# Antibody Fv designs against FliT

The binder covers a helical surface of the flagellar protein FliT from a Pseudomonadota bacterium. Glutamines and charged side chains dominate this surface, with a few leucines, alanines and an isoleucine among them. All structures and changes in binding described here are computed, and none has been confirmed by measurement.

Target sequence: MMNQRVYQESQQLITQLFDLLAEFASIQKDHAACLAENRLKNLMNWRQQREQAFRRLRQVLEQVAGLAGCDEADRQRLLNDLGKILENEKQLAGLAGAQRDRLQGSLRVMRKGKQALKGYSVYQGGSPRPKYLSNKG

Starting design: VH: EVQLLESGGGLVRPGGSLRLSCAASEFDLSRYSMVWVRQAPGKGLEWVSAISAYGGSTYYADSVKSRFTISRDNSKNTLYLQMNSLRAEDTAVYYCARSLPGLPIVLALWGRGTLVTVSS VL: QSVLTQPPSVSAAPGQKVAVSCSGSSSNIGKNVVSWYQQLPGTAPKLLIYDDKRGSSGIPDRFSGSKSGTSATLGITGLQTGDEADYYCGTEAGLSGKMVFGGGTRLTVL

A model of the two together, with the target as the first chain:
Amino acid sequence: MMNQRVYQESQQLITQLFDLLAEFASIQKDHAACLAENRLKNLMNWRQQREQAFRRLRQVLEQVAGLAGCDEADRQRLLNDLGKILENEKQLAGLAGAQRDRLQGSLRVMRKGKQALKGYSVYQGGSPRPKYLSNKG
Amino acid sequence: EVQLLESGGGLVRPGGSLRLSCAASEFDLSRYSMVWVRQAPGKGLEWVSAISAYGGSTYYADSVKSRFTISRDNSKNTLYLQMNSLRAEDTAVYYCARSLPGLPIVLALWGRGTLVTVSS
Amino acid sequence: QSVLTQPPSVSAAPGQKVAVSCSGSSSNIGKNVVSWYQQLPGTAPKLLIYDDKRGSSGIPDRFSGSKSGTSATLGITGLQTGDEADYYCGTEAGLSGKMVFGGGTRLTVL
Repeated sequence: MMNQRVYQESQQLITQLFDLLAEFASIQKDHAACLAENRLKNLMNWRQQREQAFRRLRQVLEQVAGLAGCDEADRQRLLNDLGKILENEKQLAGLAGAQRDRLQGSLRVMRKGKQALKGYSVYQGGSPRPKYLSNKG
Repeated sequence: EVQLLESGGGLVRPGGSLRLSCAASEFDLSRYSMVWVRQAPGKGLEWVSAISAYGGSTYYADSVKSRFTISRDNSKNTLYLQMNSLRAEDTAVYYCARSLPGLPIVLALWGRGTLVTVSS
Repeated sequence: QSVLTQPPSVSAAPGQKVAVSCSGSSSNIGKNVVSWYQQLPGTAPKLLIYDDKRGSSGIPDRFSGSKSGTSATLGITGLQTGDEADYYCGTEAGLSGKMVFGGGTRLTVL
């Protein structure tokens, strides 16, 4: 009876993990599409949503990793699904980097435009750095 | 607009059955974890049942387990709650809700509710 | 008796601040996201807060959420008469996939 209950609770956690992985992959796909289409105004919302979903995914993954036994088929499927999640994250990082580069370029143009509107001076010192270039992640 | 609309509530005798529907507008219901929550008159909120995004794993409160069945029909973009063996304590307003993506227990979008009355 | 304990009522005057508490355990609030719902009289519940984040951009900044240990708190500043409502906390029971709610707190703005 105790072994049966422990087995059933373990299977429920594993099922939750599969569901969360599938949903997280869908979030990654939507976020990637938004970045690829240069839809910048939703960027903070997508980042926040992904961070929250990852937090829950990590919680459940840690519990599953602590289980005494996991069916080998489930283990292989989990490793495969996690691998896909990691690959999707690498793609997102690349798209986010490209988005950041485009935004930095736009700020340079705006700073140069502001400088030109202010300045009557022929001599110009070094250009200012955009304030939000320092992205700690 | 993005919304949820419940229907199918009404008066039923103890031991009877009802099927509640929740129609989703302007979003694909299959992409979200969906939840039923009920509220007895003058009482607080009680979580009843959930169905996960994509895979359709189902979860039930102990008080309704084996009597209620959550399901969805993706072709109709509609969530269902089949309620069998109804009891007086099942009398409540039933809300459907959509979870935040990736956070199945955080209920971001709610319908207006449908009243189920179980009485002789 | 609710798994999550809330005071049955709180009150304060317009313009003041109030805190609504939600007490649980290490297996629920202590490890899981806590969400807060507002139910105005005669209406469906609405997500206000999950953890320290507003549920949507339409939720005023004067609503805030926090937690410490096994307790969570909804803070409301600059109280308005329109804030008079029932407030529910909710979280996951363990990692069961099942949600639990507090018993609710009636806020009166006097």

Numbering is sequential along each chain. Binder residues are marked VH or VL, and unmarked residues belong to the target. Each design is made from the incumbent, the best so far, and compared with it.

## 1. VL S96T + G97W

In CDR-L3, VL S96 grazes Q12 and Q16, and VL G97 grazes Q16. Following these replacements, the complex is predicted to be about equally stable, so the starting design stays.

The tryptophan packs and hydrogen-bonds with Q16, while the threonine only brushes it. VL L95 reaches V60, but VH P104 loses L20, which may cancel the gains.

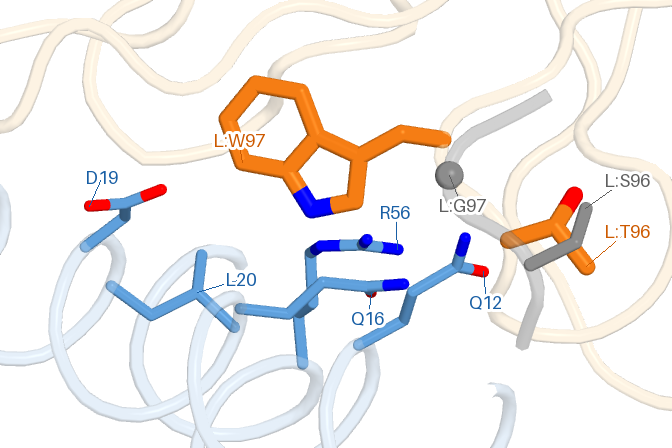
VL S96T + G97W near Q12, Q16 and D19, with old side chains gray, new ones orange and target residues blue. In every panel, a dashed line is a polar contact in that particular model; a bond that most other predictions lack is treated as absent in the text.

## 2. VH S57A + L100A

VH S57 in CDR-H2 hydrogen-bonds to D19, and VH L100 in CDR-H3 skims E23. The pair's predicted effect on binding is a probable large impairment.

No reliable pose emerges. Alanine lacks the hydroxyl that serves D19, and the shorter side chain at VH 100 may support the loop less well.

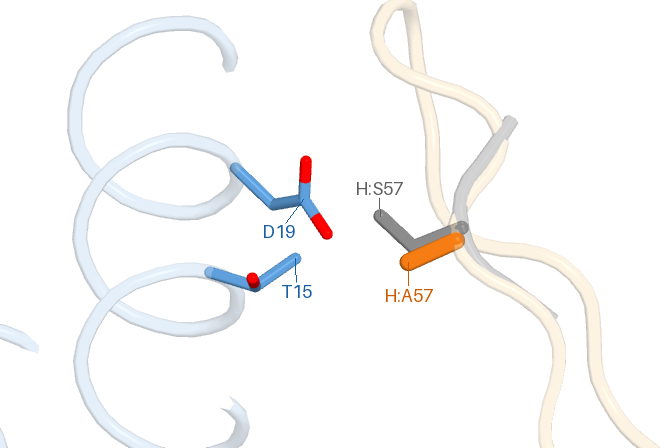
VH S57A beside T15 and D19, overlaid on the earlier pose.

## 3. VH Y54M + L103N

VH Y54 lies against A22, E23 and S26 and hydrogen-bonds to S26; VH L103 rests on Q52. Next to the incumbent, this variant is predicted to bind about equally well, and it is not kept.

Methionine still covers A22 and S26, asparagine only brushes Q52 and A53, and VH P104 loses L20. The tyrosine's hydrogen bond appears dispensable.

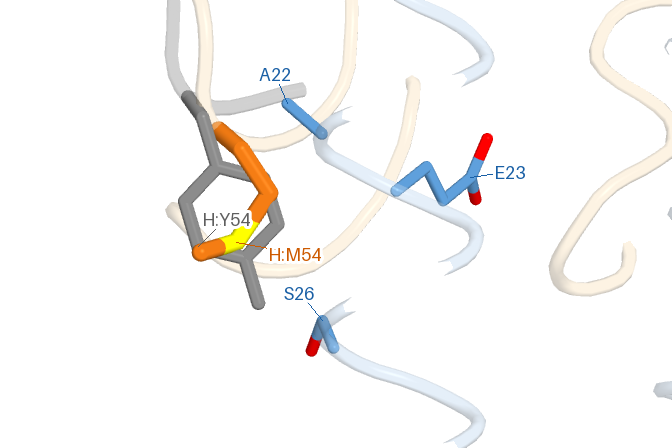
VH Y54M with A22, E23 and S26.

## 4. VL V33I + K53N

VL V33 in CDR-L1 hardly reaches Q52, while VL K53 in CDR-L2 lies against Q48 and Q52. In our computational screen, the pair is predicted to strengthen binding, and this design becomes the incumbent.

Isoleucine packs on Q52, asparagine keeps Q48, and VH L103 adds A53. The extra carbon may fill space beside Q52, and removing a positive charge near R55 may also help. Neither replacement is tested alone.

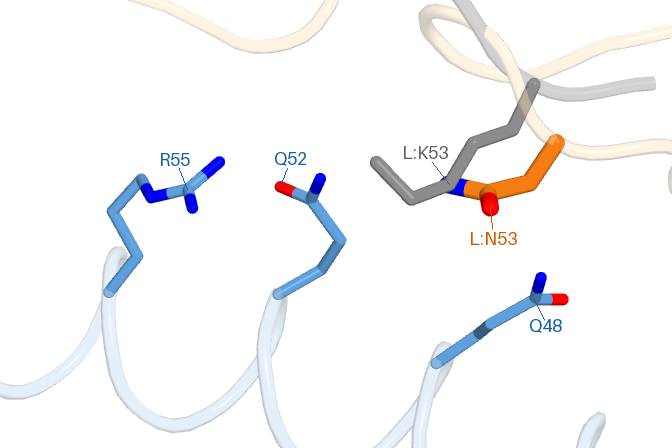
VL K53N with Q48, Q52 and R55.

## 5. VH A53R + G102E

VH A53 sits against E23, and the backbone of VH G102 hydrogen-bonds to it. Following these replacements, the complex is predicted to be much less stable.

The binder has no dependable placement. Both small residues become long and charged, so crowding is plausible, and the glutamate may also repel E23.

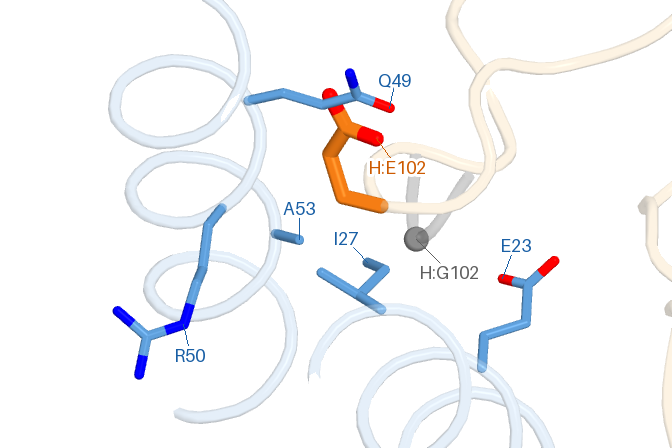
VH G102E near E23, I27 and Q49, overlaid on the earlier pose.

## 6. VH Y59Q + VL E92H

In the incumbent, VH Y59 covers Q12 and Q16 and hydrogen-bonds to D19. VL E92 forms a salt bridge with R56. The modelled verdict on binding: a probable severe impairment.

The pose is uncertain. Histidine cannot supply a negative partner for R56, and glutamine lacks tyrosine's broad ring; either loss could matter.

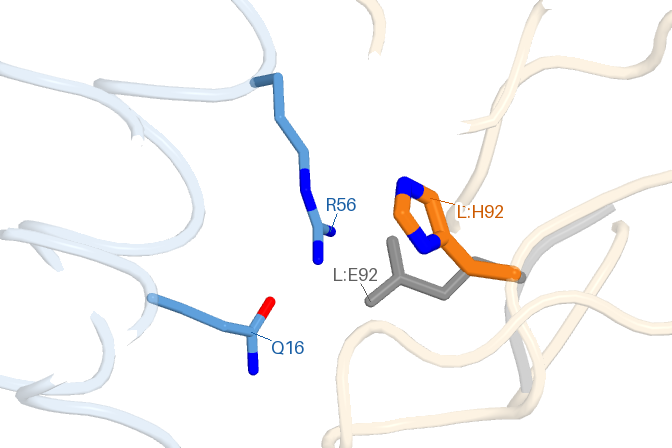
VL E92H with Q16 and R56.

## 7. VH L100W + L103F

VH L100 here rests on Q49, and VH L103 on Q52 and A53. Next to the incumbent, the variant is predicted to bind far worse.

No convincing arrangement is found. Two aromatic side chains may be more than CDR-H3 can accommodate against this helix.

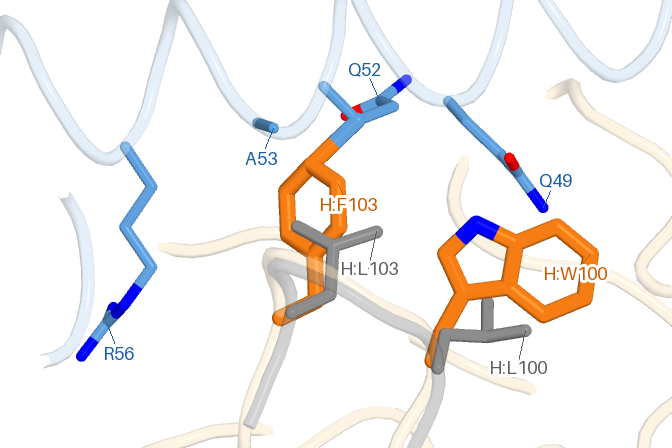
VH L100W + L103F with Q49, Q52, A53 and R56.

## 8. VH P101I + G102M

VH P101 contacts I27, and VH G102 makes its backbone hydrogen bond to E23. Our screen predicts that the pair weakens binding.

Isoleucine touches I27 and Q49. Methionine keeps the backbone bond and packs among L20, E23, F24, I27, A53 and L57. However, VH L103 loses A53, VH P104 loses L20 and VL N53 loses Q48. Filling this mostly hydrophobic patch may displace neighbors, or the loop may need proline and glycine for its shape.

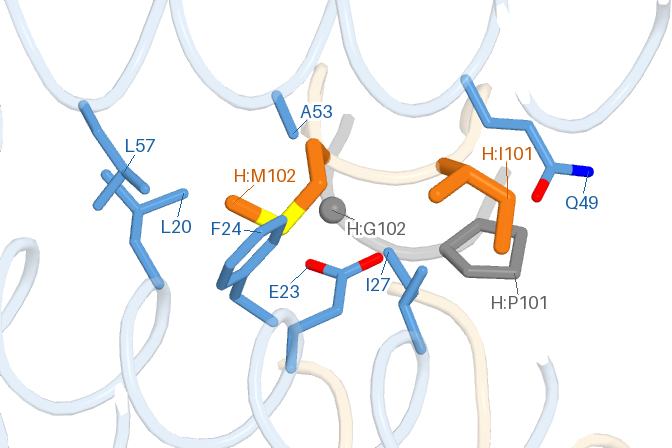
VH P101I + G102M among L20, E23, F24, I27 and A53.

## 9. VH L103Y + VL L95V

VH L103 lies on Q52 and A53. VL L95 contacts Q63 and hydrogen-bonds to Q16 through its backbone. With these replacements, the modelled complex is far less stable.

The binder shifts. Tyrosine keeps Q52 and hydrogen-bonds to R55, while valine keeps the Q16 bond but trades Q63 for L13. VH A53 loses E23, VH P101 loses I27 and VL N53 loses Q48, suggesting that the new contacts come at the cost of the overall fit.

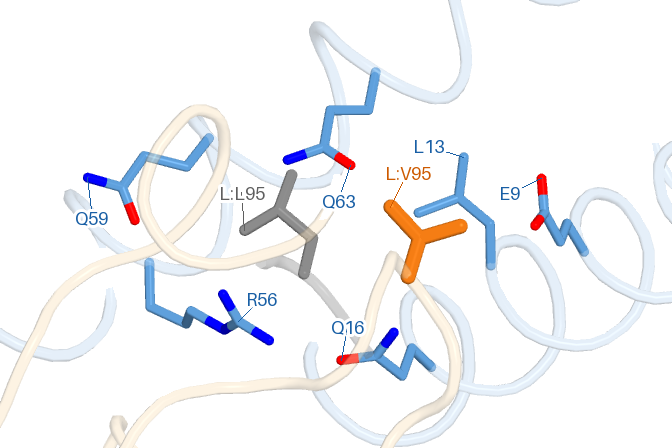
VL L95V with L13, Q16 and Q63.

## 10. VH Y32L + VL L95S

VH Y32 in CDR-H1 grazes E23, and VL L95 spans Q16 and Q63. The computed effect on binding is a probable major impairment.

The new leucine has no lasting target contact, and serine merely brushes R56. As with valine, a shorter side chain at VL 95 misses Q63, so reach may matter, though both designs carry another replacement.

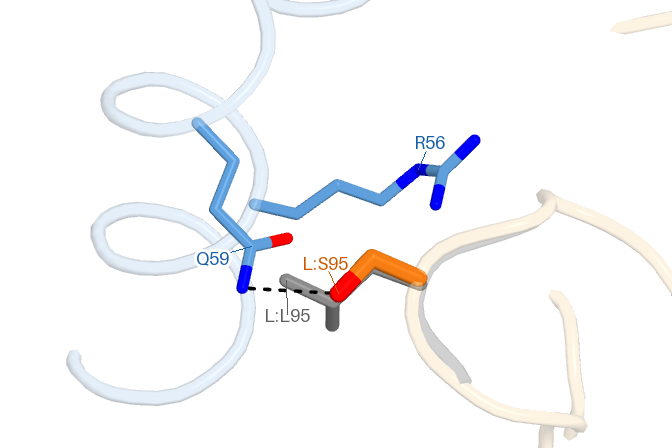
VL L95S near R56 and Q59, with the old binder overlaid on the new pose.

## 11. VH G55N + VL R54P

VH G55 in CDR-H2 just reaches D19, and VL R54 in CDR-L2 has no persistent target contact. Next to the incumbent, this variant is predicted to bind better, and it takes over.

Asparagine hydrogen-bonds to D19, joining VH S52, S57 and Y59 around that carboxylate. The added donor is a plausible explanation, but the proline, which also stays off the target, could contribute through loop shape.

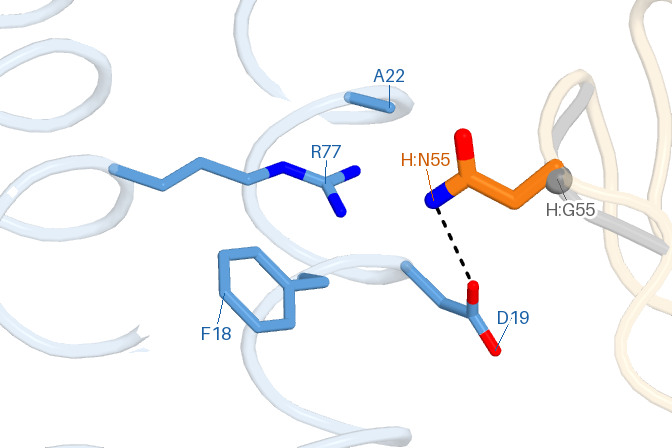
VH G55N with F18, D19, A22 and R77.

## 12. VH L100V + G102S

VH L100 now skims E23 and Q49, while VH G102 retains its backbone bond to E23. In our screen, the pair is predicted to weaken binding sharply.

The pose is unresolved. Even serine may disturb a turn suited to glycine, and valine's branching near the backbone could add strain.

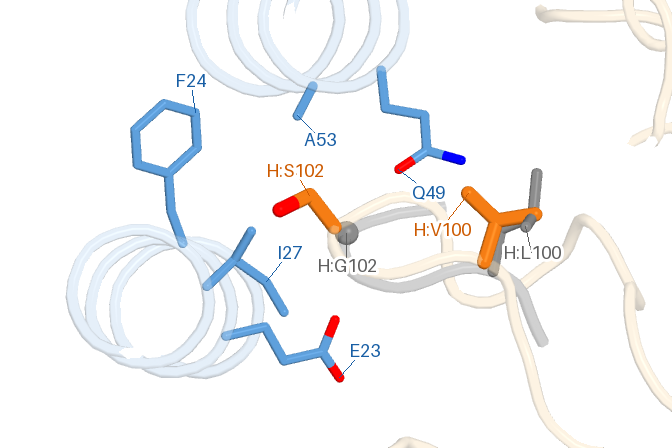
VH L100V + G102S with E23, I27 and Q49.

## 13. VH S52T + L100R

VH S52 packs and hydrogen-bonds with D19; VH L100 lightly touches E23 and Q49. Following these replacements, the complex is predicted to be about as stable, and the incumbent stands.

Threonine preserves serine's contacts, and arginine hydrogen-bonds to Q52. VL Y50 and VL N53 gain hydrogen bonds to Q52 and Q48 respectively, and VH Y54 packs on E23. These gains seem offset as VH Y59 loses Q16 and D19 and VH L103 loses A53.

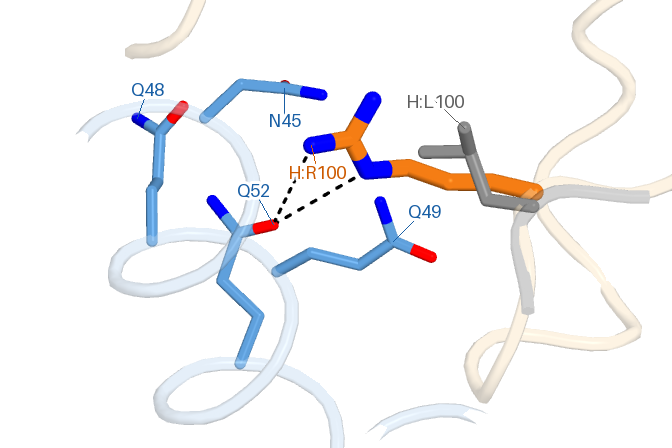
VH L100R with N45, Q48, Q49 and Q52.

## 14. VH S52W + VL K31S

VH S52 hydrogen-bonds to D19, and the VL K31 backbone to Q59. The predicted effect on binding: a probable wash, leaving the incumbent in place.

Serine keeps the Q59 bond, which needs no particular side chain. Tryptophan gives up the D19 bond but covers Q16, D19 and L20, apparently substituting for VH Y59, which loses Q16 and D19. VH Y54 also gains E23, VL N32 gains Q59 and VL L95 gains V60.

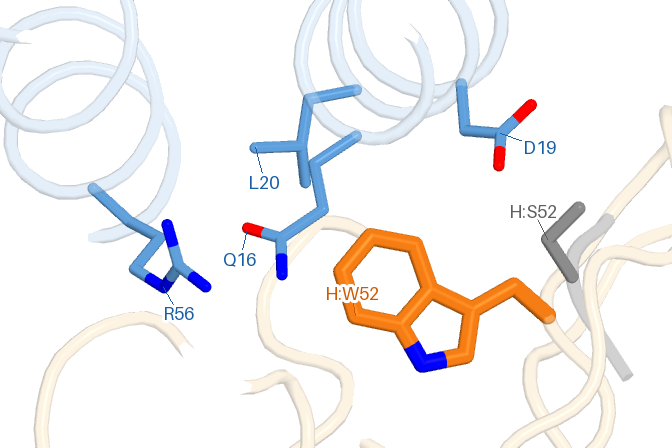
VH S52W with Q16, D19 and L20.

## 15. VH Y54L + L100S

VH Y54 covers A22 and hydrogen-bonds to S26, and VH L100 grazes E23 and Q49. Against the incumbent, the variant is expected to bind much worse.

No trustworthy pose results. Since methionine is tolerated at VH 54, the lost hydrogen bond is an unlikely sole cause. Leucine's shape or the small serine at VH 100 may be responsible.

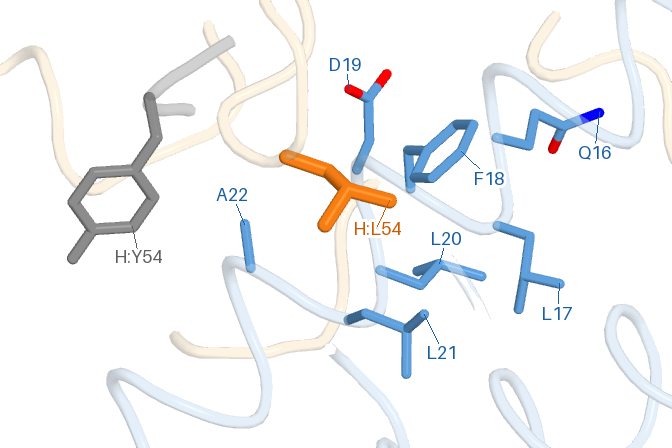
VH Y54L near D19 and A22, overlaid on the earlier pose.

## 16. VH G102W + VL Y50A

The VH G102 backbone binds E23, and the framework residue VL Y50 rests on Q52. Our screen predicts greatly weakened binding.

The binder cannot be placed with confidence. Tryptophan may distort CDR-H3, while alanine removes a ring that covers Q52.

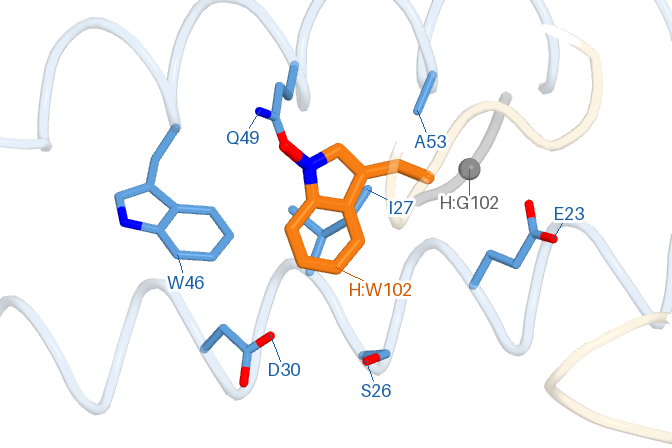
VH G102W with E23, I27, W46 and Q49.

## 17. VH R31N + G102S

VH R31 hydrogen-bonds to S26 and forms a salt bridge with D30; VH G102 binds E23 through its backbone. Following these replacements, the predicted complex is much less stable.

No clear pose emerges. Asparagine is too short and neutral to reproduce the salt bridge, but VH G102S also appears in design 12, so either replacement could be responsible.

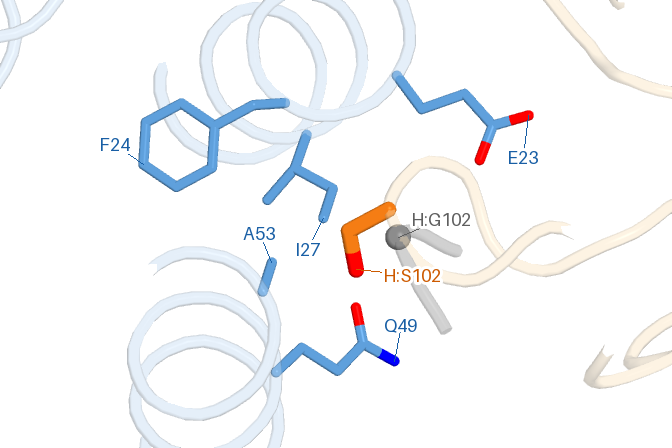
VH G102S with E23, F24, I27 and Q49.

## The best design

Design 11 is the best overall, carrying VH G55N and VL V33I + K53N + R54P. It is predicted to bind far better than the start, with moderate confidence in the modelled interface.

Final sequence: VH: EVQLLESGGGLVRPGGSLRLSCAASEFDLSRYSMVWVRQAPGKGLEWVSAISAYNGSTYYADSVKSRFTISRDNSKNTLYLQMNSLRAEDTAVYYCARSLPGLPIVLALWGRGTLVTVSS VL: QSVLTQPPSVSAAPGQKVAVSCSGSSSNIGKNIVSWYQQLPGTAPKLLIYDDNPGSSGIPDRFSGSKSGTSATLGITGLQTGDEADYYCGTEAGLSGKMVFGGGTRLTVL

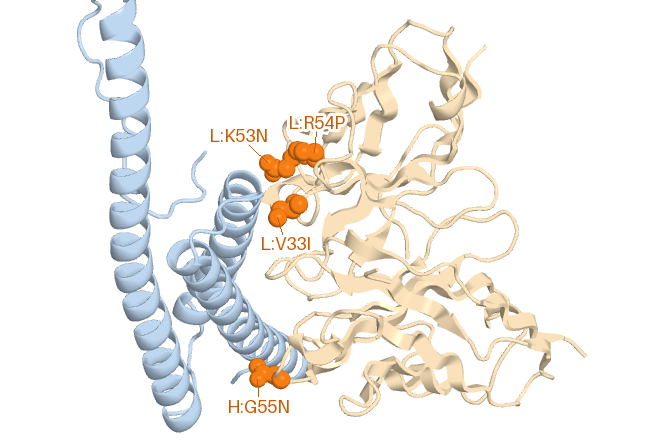
The final complex, with the target pale blue, the binder pale orange and side chains that differ from the start as orange spheres.

## What the target wants

The predictions favor hydrogen-bond donors around D19, from VH S52, N55, S57 and Y59, and snug packing on Q52, from VH L103 and VL I33 and Y50. They also favor keeping both salt bridges, VH R31 to D30 and VL E92 to R56, along with a small VH A53 against E23 and leucine at VL 95 to reach Q63.

CDR-H3 fares best with P101 on I27, G102 at E23 and P104 on L20. Every design that replaces VH G102 is predicted to bind worse, as is every design with an aromatic at VH 103. At VH 100, leucine and arginine are tolerated, while alanine, serine, valine and tryptophan appear only in much poorer designs. VH 52 and VL 31, 96 and 97 look more permissive.

Because all replacements come in pairs, these single-position preferences are inferences. Overall, the predictions favor modest additions beside existing contacts and disfavor bulk that costs neighboring residues their fit.